User: The target is a bacterial Pleckstrin homology domain-containing protein from Aurantimicrobium.

Target sequence: MPVVTLTNSTLHVEMSFWERVGSLSSNISIPLTSVVHATDDPTFIRHGLGFRVGGTGMPGFIAEGHFRKNGNRIFANWRRGEQVIVIELQGQKWDKLAIGCTDAKALATEINTAIAGLANN

Starting binder: EEYGEDFTPKERRKIRRANAFTDVIGVIPYISEEFKNGPKLTEEDILELLEMAIKNVEKALKEKAEEEQ

This is the structural model for those sequences.
Amino acid sequence: MPVVTLTNSTLHVEMSFWERVGSLSSNISIPLTSVVHATDDPTFIRHGLGFRVGGTGMPGFIAEGHFRKNGNRIFANWRRGEQVIVIELQGQKWDKLAIGCTDAKALATEINTAIAGLANN
Amino acid sequence: EEYGEDFTPKERRKIRRANAFTDVIGVIPYISEEFKNGPKLTEEDILELLEMAIKNVEKALKEKAEEEQ
């Protein structure tokens, strides 16, 4: 399961060796100023990803890789049983990150709170 | 089509063909990790995953052979 952390005004997506292999991606680092908002979205893996450009995809089990939908560049890393956080970006290689996690609602709240904190200081 | 026009049909077929082989590469360590770290996948799930991966490769090989005729 990928690990999403917030450090030094940066959002990190850290993946295991096999998650990096299966998704055809290195770890991801995004400045929080480039994060628009985060949402828990349990249906995004099924309906939101679009066409798979690369990586691994077995419906109902695993989606990890590079996707394209309506011009949006989407990175996903999800396995069955994980909740899904969708992180919308601006000015980055990716337009959206769809990341498996244990508590998508709590993580979305944490990210959105951090974004709001940037605006206040 | 909901994907818009990001890729031509020929490009999509080539990408799907490559994805079939990447699926094999990704599925094996996925099964190994899930089996090793706890009963997250049943025997039935593992067989379904392998069957899907084989089917995807078979489809890709058939499509390639048809394009070369």

Reply: Every structure and outcome here comes from computation, not from measurement.

User: Do the binder changes Thr22→Arg and Met52→Phe improve binding, or are they a liability?

Reply: They are a predicted liability, so the starting design remains the current lead. Arg22 keeps threonine's contact with target Leu24 but not with Gly55. In the binder's third helix, Phe52 still meets target Met58 but trades Phe61 for Pro59, perhaps because a rigid ring fits less easily than flexible methionine.

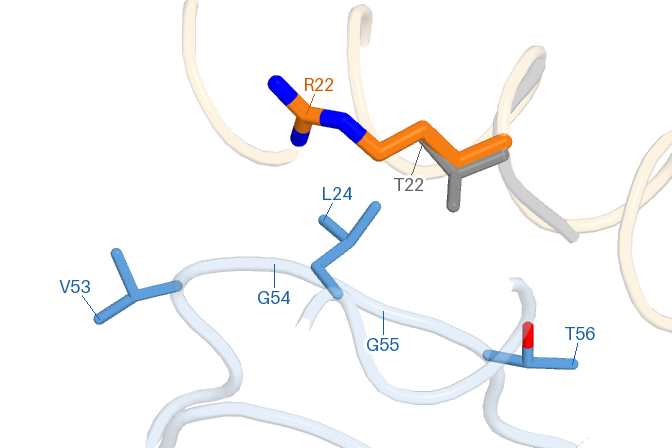
Thr22→Arg near target Leu24 and Gly55, with the old side chain gray, the new one orange and target residues blue. The close-ups each come from a single predicted structure, whose polar contacts are dashed; the discussion ignores those that don't recur across predictions.

User: Is Thr22→Arg with Glu33→Gln harmful or helpful?

Reply: Neither; it is roughly neutral in the prediction, and is not kept. Both sit in the binder's second helix. Arg22 reaches target Leu24 and Gly55, as threonine did. Uncharged Gln33 stays against target Trp18 but gives up the salt bridge to Arg79, which may therefore be dispensable.

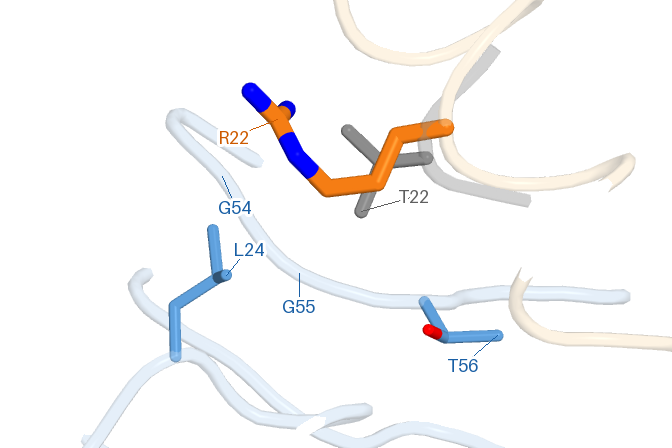
Thr22→Arg beside target Leu24, Gly54, Gly55 and Thr56.

User: Verdict on Leu49→His with Met52→Leu?

Reply: Strongly detrimental, by prediction. The original third-helix residues both lie against target Met58 and Phe61, and the variant has no reliable modelled placement. Polar histidine plausibly suits that greasy patch poorly, though branched Leu52 could also contribute.

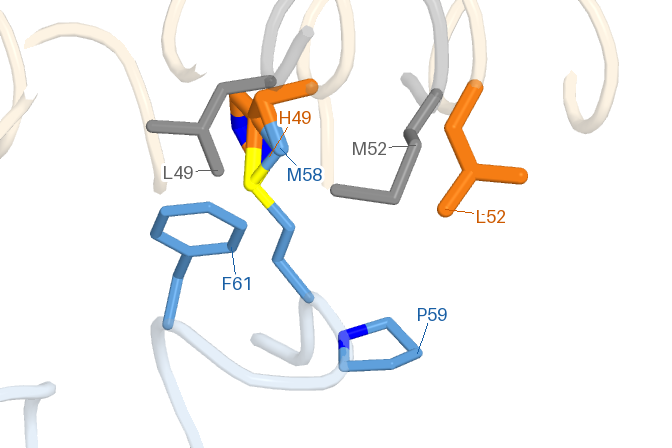
Leu49→His and Met52→Leu with target Met58, Pro59 and Phe61.

User: Does Asp23→Glu with Asp45→Val gain or lose affinity against the current lead?

Reply: It loses a great deal of predicted affinity. Binder Asp23 pairs with target Arg52, hydrogen-bonds to the Gly57 backbone and touches Met58. Binder Asp45 contacts target Phe61 and pairs with Arg80. The new complex is too uncertain to read, but glutamate may be too long, and valine cannot form a salt bridge.

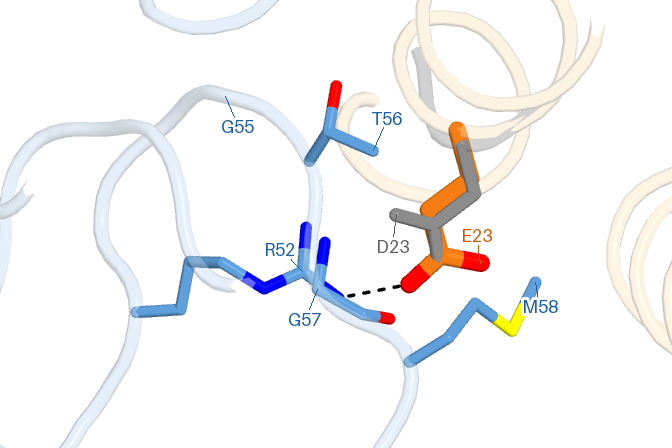
Asp23→Glu among target Arg52, Gly57 and Met58.

User: In which direction does Thr22→Arg with Pro29→Ile push binding?

Reply: Upward, in the prediction, and this becomes the current lead. The partners stay the same: target Leu24 and Gly55 for Arg22, and Trp18 for Ile29. Replacing proline may steady the second helix and give the tryptophan a better hydrophobic neighbour, but neither change is tested alone.

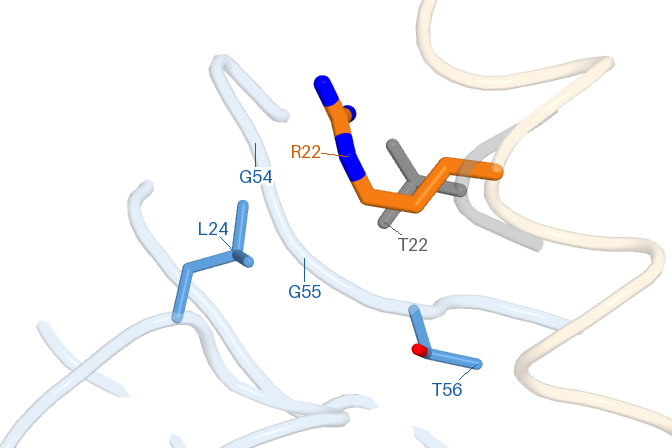
Thr22→Arg alongside target Leu24 and Gly55.

User: If we make Glu33→Gln and Pro39→Gly, do we lose affinity?

Reply: No, we are predicted to gain it, and both join the current lead. Gln33 keeps target Trp18 and drops the Arg79 salt bridge, while binder Lys40 loses a backbone hydrogen bond to target Arg80. Loop position 39 has no lasting target contact before or after. The contacts don't explain the gain; glycine might let the loop relax.

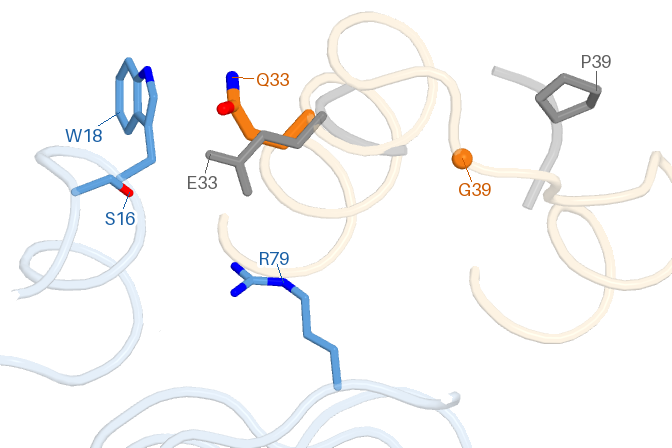
Glu33→Gln and Pro39→Gly, with target Ser16, Trp18 and Arg79.

User: Do Tyr3→Lys and Asp23→Pro help, or are they a liability?

Reply: They are a severe predicted liability, leaving no trustworthy bound arrangement. Tyr3, in the binder's first helix, normally rests on target Gly50, Phe51 and Lys69, and lysine lacks its ring. Proline removes the charge that pairs with target Arg52 and may distort the second helix.

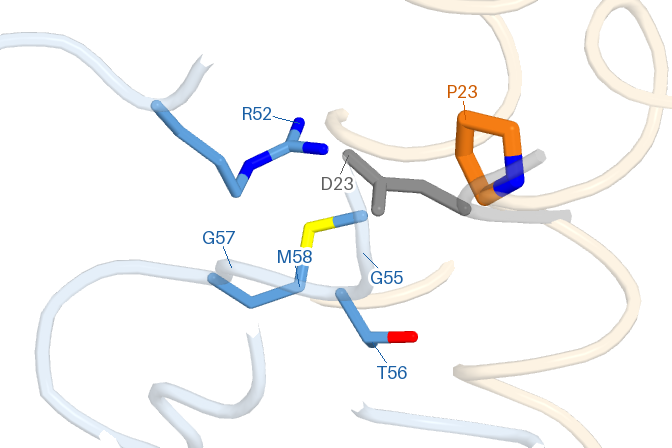
Asp23→Pro near target Arg52, Gly57 and Met58.

User: Is Glu2→Asp with Arg12→Tyr harmful or helpful?

Reply: Neither; predicted binding is about level, and the current lead stands. Binder Glu2 only grazes target Asn70, and Asp2 has no stable partner. Tyr12 lies on target Phe51 as arginine did, so an aromatic ring there seems to add little.

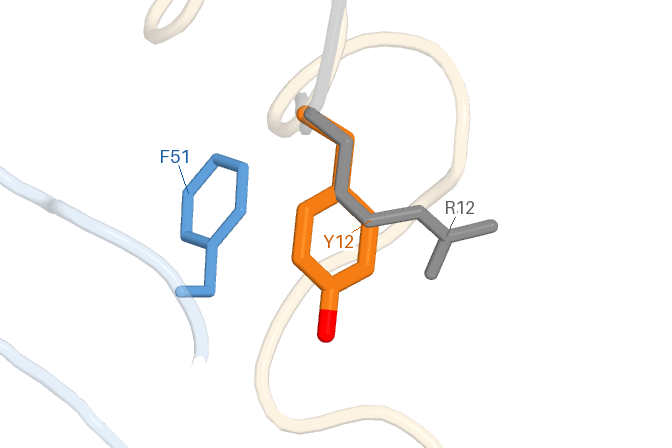
Arg12→Tyr next to target Phe51.

User: Verdict on Phe7→Met with Asp45→Tyr?

Reply: Highly detrimental in the model. Met7, in a binder loop, keeps target Phe51 and Val53 but loses Arg68, whose salt bridge with binder Asp6 also goes. Tyr45 still touches target Phe61 but cannot pair with Arg80, and binder Tyr30 loses its hydrogen bond to the Phe61 backbone. Either change could be responsible.

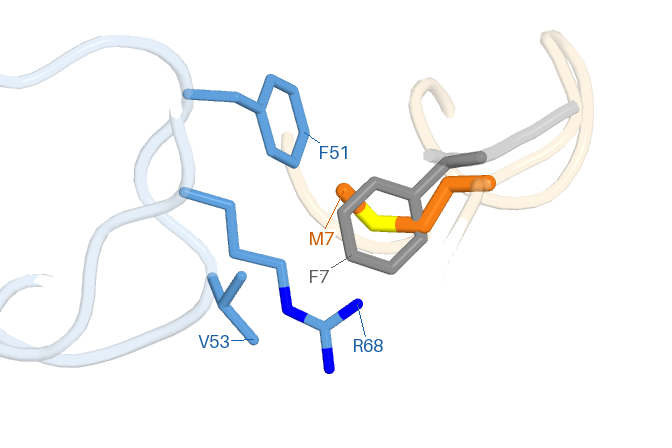
Phe7→Met with target Phe51, Val53 and Arg68.

User: Does Tyr3→Glu with Met52→Phe gain or lose affinity?

Reply: It loses predicted affinity relative to the current lead. Glu3 holds none of tyrosine's contacts with target Gly50, Phe51 and Lys69. Phe52 again shifts from target Phe61 to Pro59. Both steps containing it fare worse, which suggests methionine fits better without proving it.

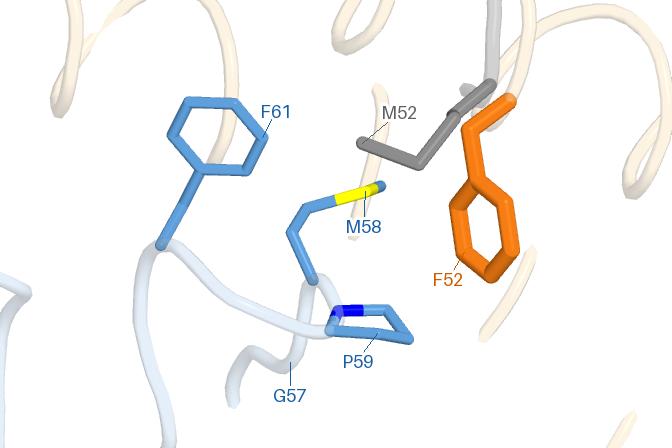
Met52→Phe beside target Met58, Pro59 and Phe61.

User: Which way does Gly26→Ala with Gln33→Ala push binding?

Reply: Sharply downward, by prediction. Ala26 presses on target Thr56, which glycine only brushes, and Ala33 no longer reaches target Trp18. Binder Tyr30 loses target Ile62 and its hydrogen bond to Phe61, while binder Arg22 ends up near the like charge of target Arg52. The added methyl may nudge the second helix out of place, or losing the tryptophan contact may loosen it.

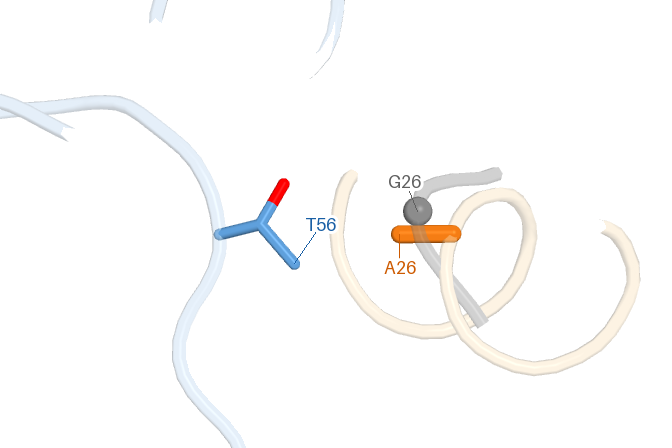
Gly26→Ala facing target Thr56.

User: If we make Asp6→Ala and Asp23→His, do we lose affinity?

Reply: Yes, predicted affinity falls steeply. Ala6 cannot keep the salt bridge to target Arg68. His23 still hydrogen-bonds to target Gly57 and touches Met58, and it adds Thr56, but its salt bridge with Arg52 becomes a hydrogen bond. New hydrogen bonds elsewhere apparently fail to compensate. Having also fared badly with glutamate and proline, position 23 may need both a negative charge and a short reach.

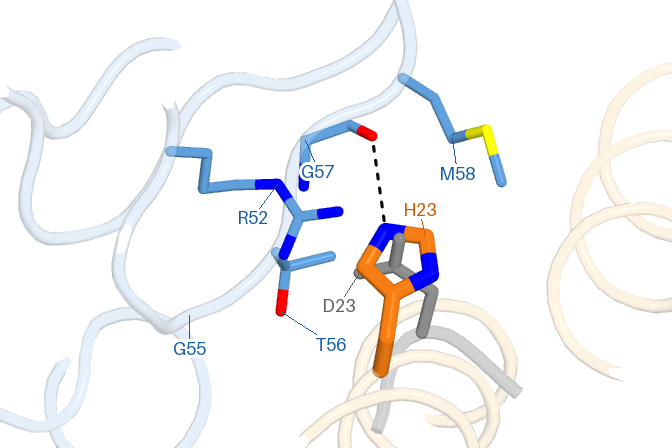
Asp23→His among target Arg52, Thr56, Gly57 and Met58.

User: Do Glu2→Ala and Leu49→Ser improve binding, or are they a liability?

Reply: They are a major liability in the prediction. Ala2 gives up only a faint contact with target Asn70. Small, polar Ser49 keeps target Phe61 but loses Met58, as does binder Asp23. Since position 2 lost its contact harmlessly before, the missing leucine is the likelier cause.

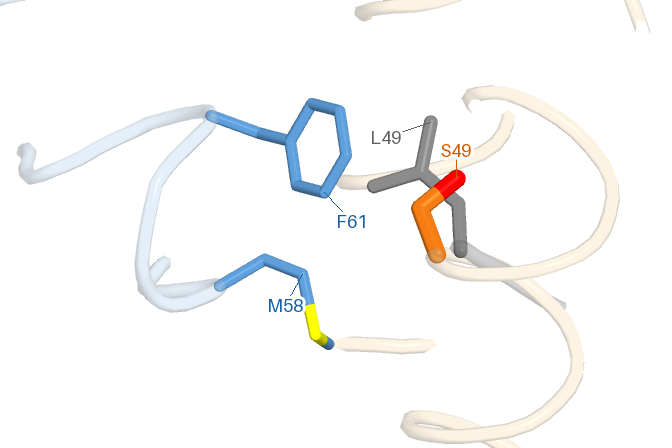
Leu49→Ser with target Met58 and Phe61.

User: Is Arg22→Gly with Gly26→Leu harmful or helpful?

Reply: Harmful, as modelled. Binder Gly22 lets go of target Leu24 and Gly55, and glycine tends to weaken a helix. Leu26 sits against target Thr56, while binder Asp23 loses its hydrogen bond to target Gly57. Crowding is possible, though this loss is smaller than in the step with Ala26, so size alone doesn't explain both.

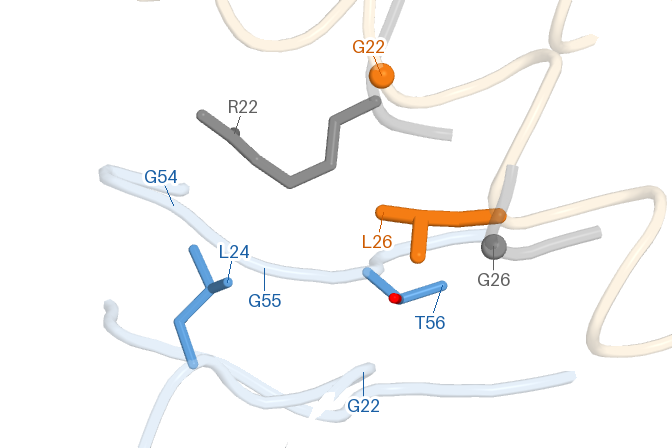
Arg22→Gly and Gly26→Leu near target Leu24, Gly55 and Thr56.

User: Verdict on Asp6→Glu with Arg12→Glu?

Reply: Neutral in the prediction, so the current lead is unchanged. Glu6 loses the salt bridge to target Arg68, and Glu12 still lies on target Phe51 despite its reversed charge. That bridge looks expendable, which points toward His23 as the larger problem in the step with Ala6.

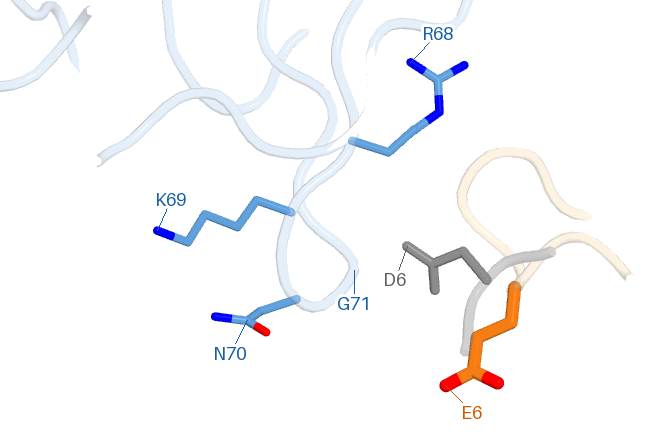
Asp6→Glu beside target Arg68, Lys69, Asn70 and Gly71.

User: Does Tyr30→Glu with Ala53→Pro gain or lose affinity?

Reply: It loses predicted affinity by a wide margin. Glu30 still touches target Phe61, Ile62 and Arg79, even forming a salt bridge with the arginine, but lacks tyrosine's ring and its hydrogen bond to the Phe61 backbone. Pro53 meets target Met58 more fully than alanine did, yet may disrupt the third helix. A charge beside hydrophobic residues and a strained helix are both plausible causes.

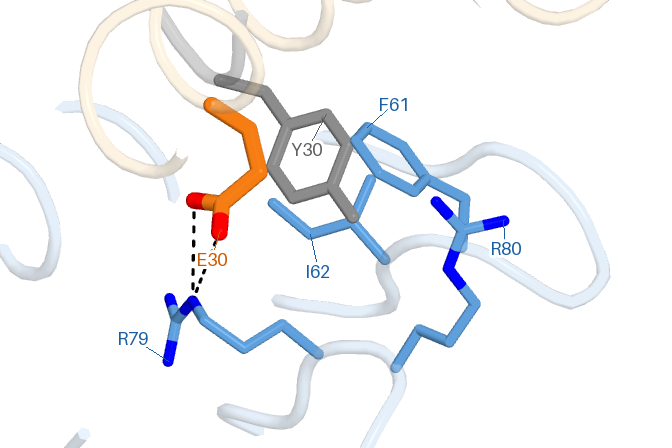
Tyr30→Glu with target Phe61, Ile62, Arg79 and Arg80.

User: Which design is best overall?

Reply: The one carrying Thr22→Arg, Pro29→Ile, Glu33→Gln and Pro39→Gly. Its interface is modelled with confidence, and it is predicted to bind far better than the start.

Final binder: EEYGEDFTPKERRKIRRANAFRDVIGVIIYISQEFKNGGKLTEEDILELLEMAIKNVEKALKEKAEEEQ

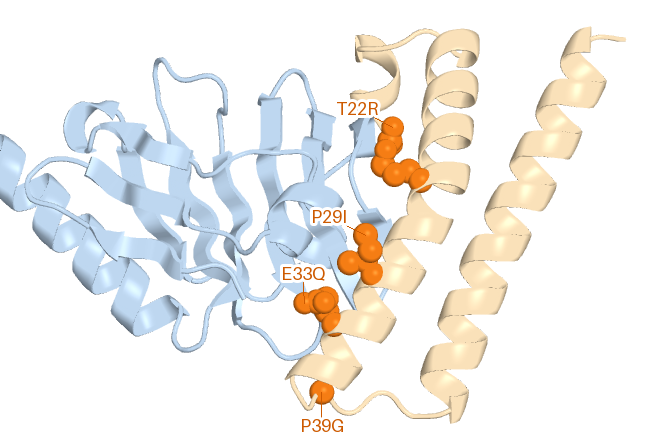
The final complex, with the target pale blue, the binder pale orange and side chains that differ from the start as orange spheres.

User: What does this target want from a binder?

Reply: The predictions favor hydrophobic cover on its exposed patches, though all the evidence comes from paired changes. Target Met58 and Phe61 take binder Leu49 and Met52, supported by Val27, Leu41 and Tyr30, which also hydrogen-bonds to the Phe61 backbone. Around target Phe51, they favor aromatic binder residues at 3 and 7, with Ile15 alongside. Target Trp18 suits binder Ile29 and Gln33, and target Leu24 accommodates binder Arg22.

Among the charges, they favor keeping short, acidic binder Asp23 for target Arg52, and binder Asp45 for target Arg80. Salt bridges from binder positions 6 and 33 appear optional, and positions 2 and 12 seem tolerant. Glycine is the favored choice at binder positions 26 and 39.

They argue against polar residues at binder position 49, phenylalanine at 52, glutamate at 30, trimming 22 or 33 to a tiny residue, and introducing proline into the helices that meet the target.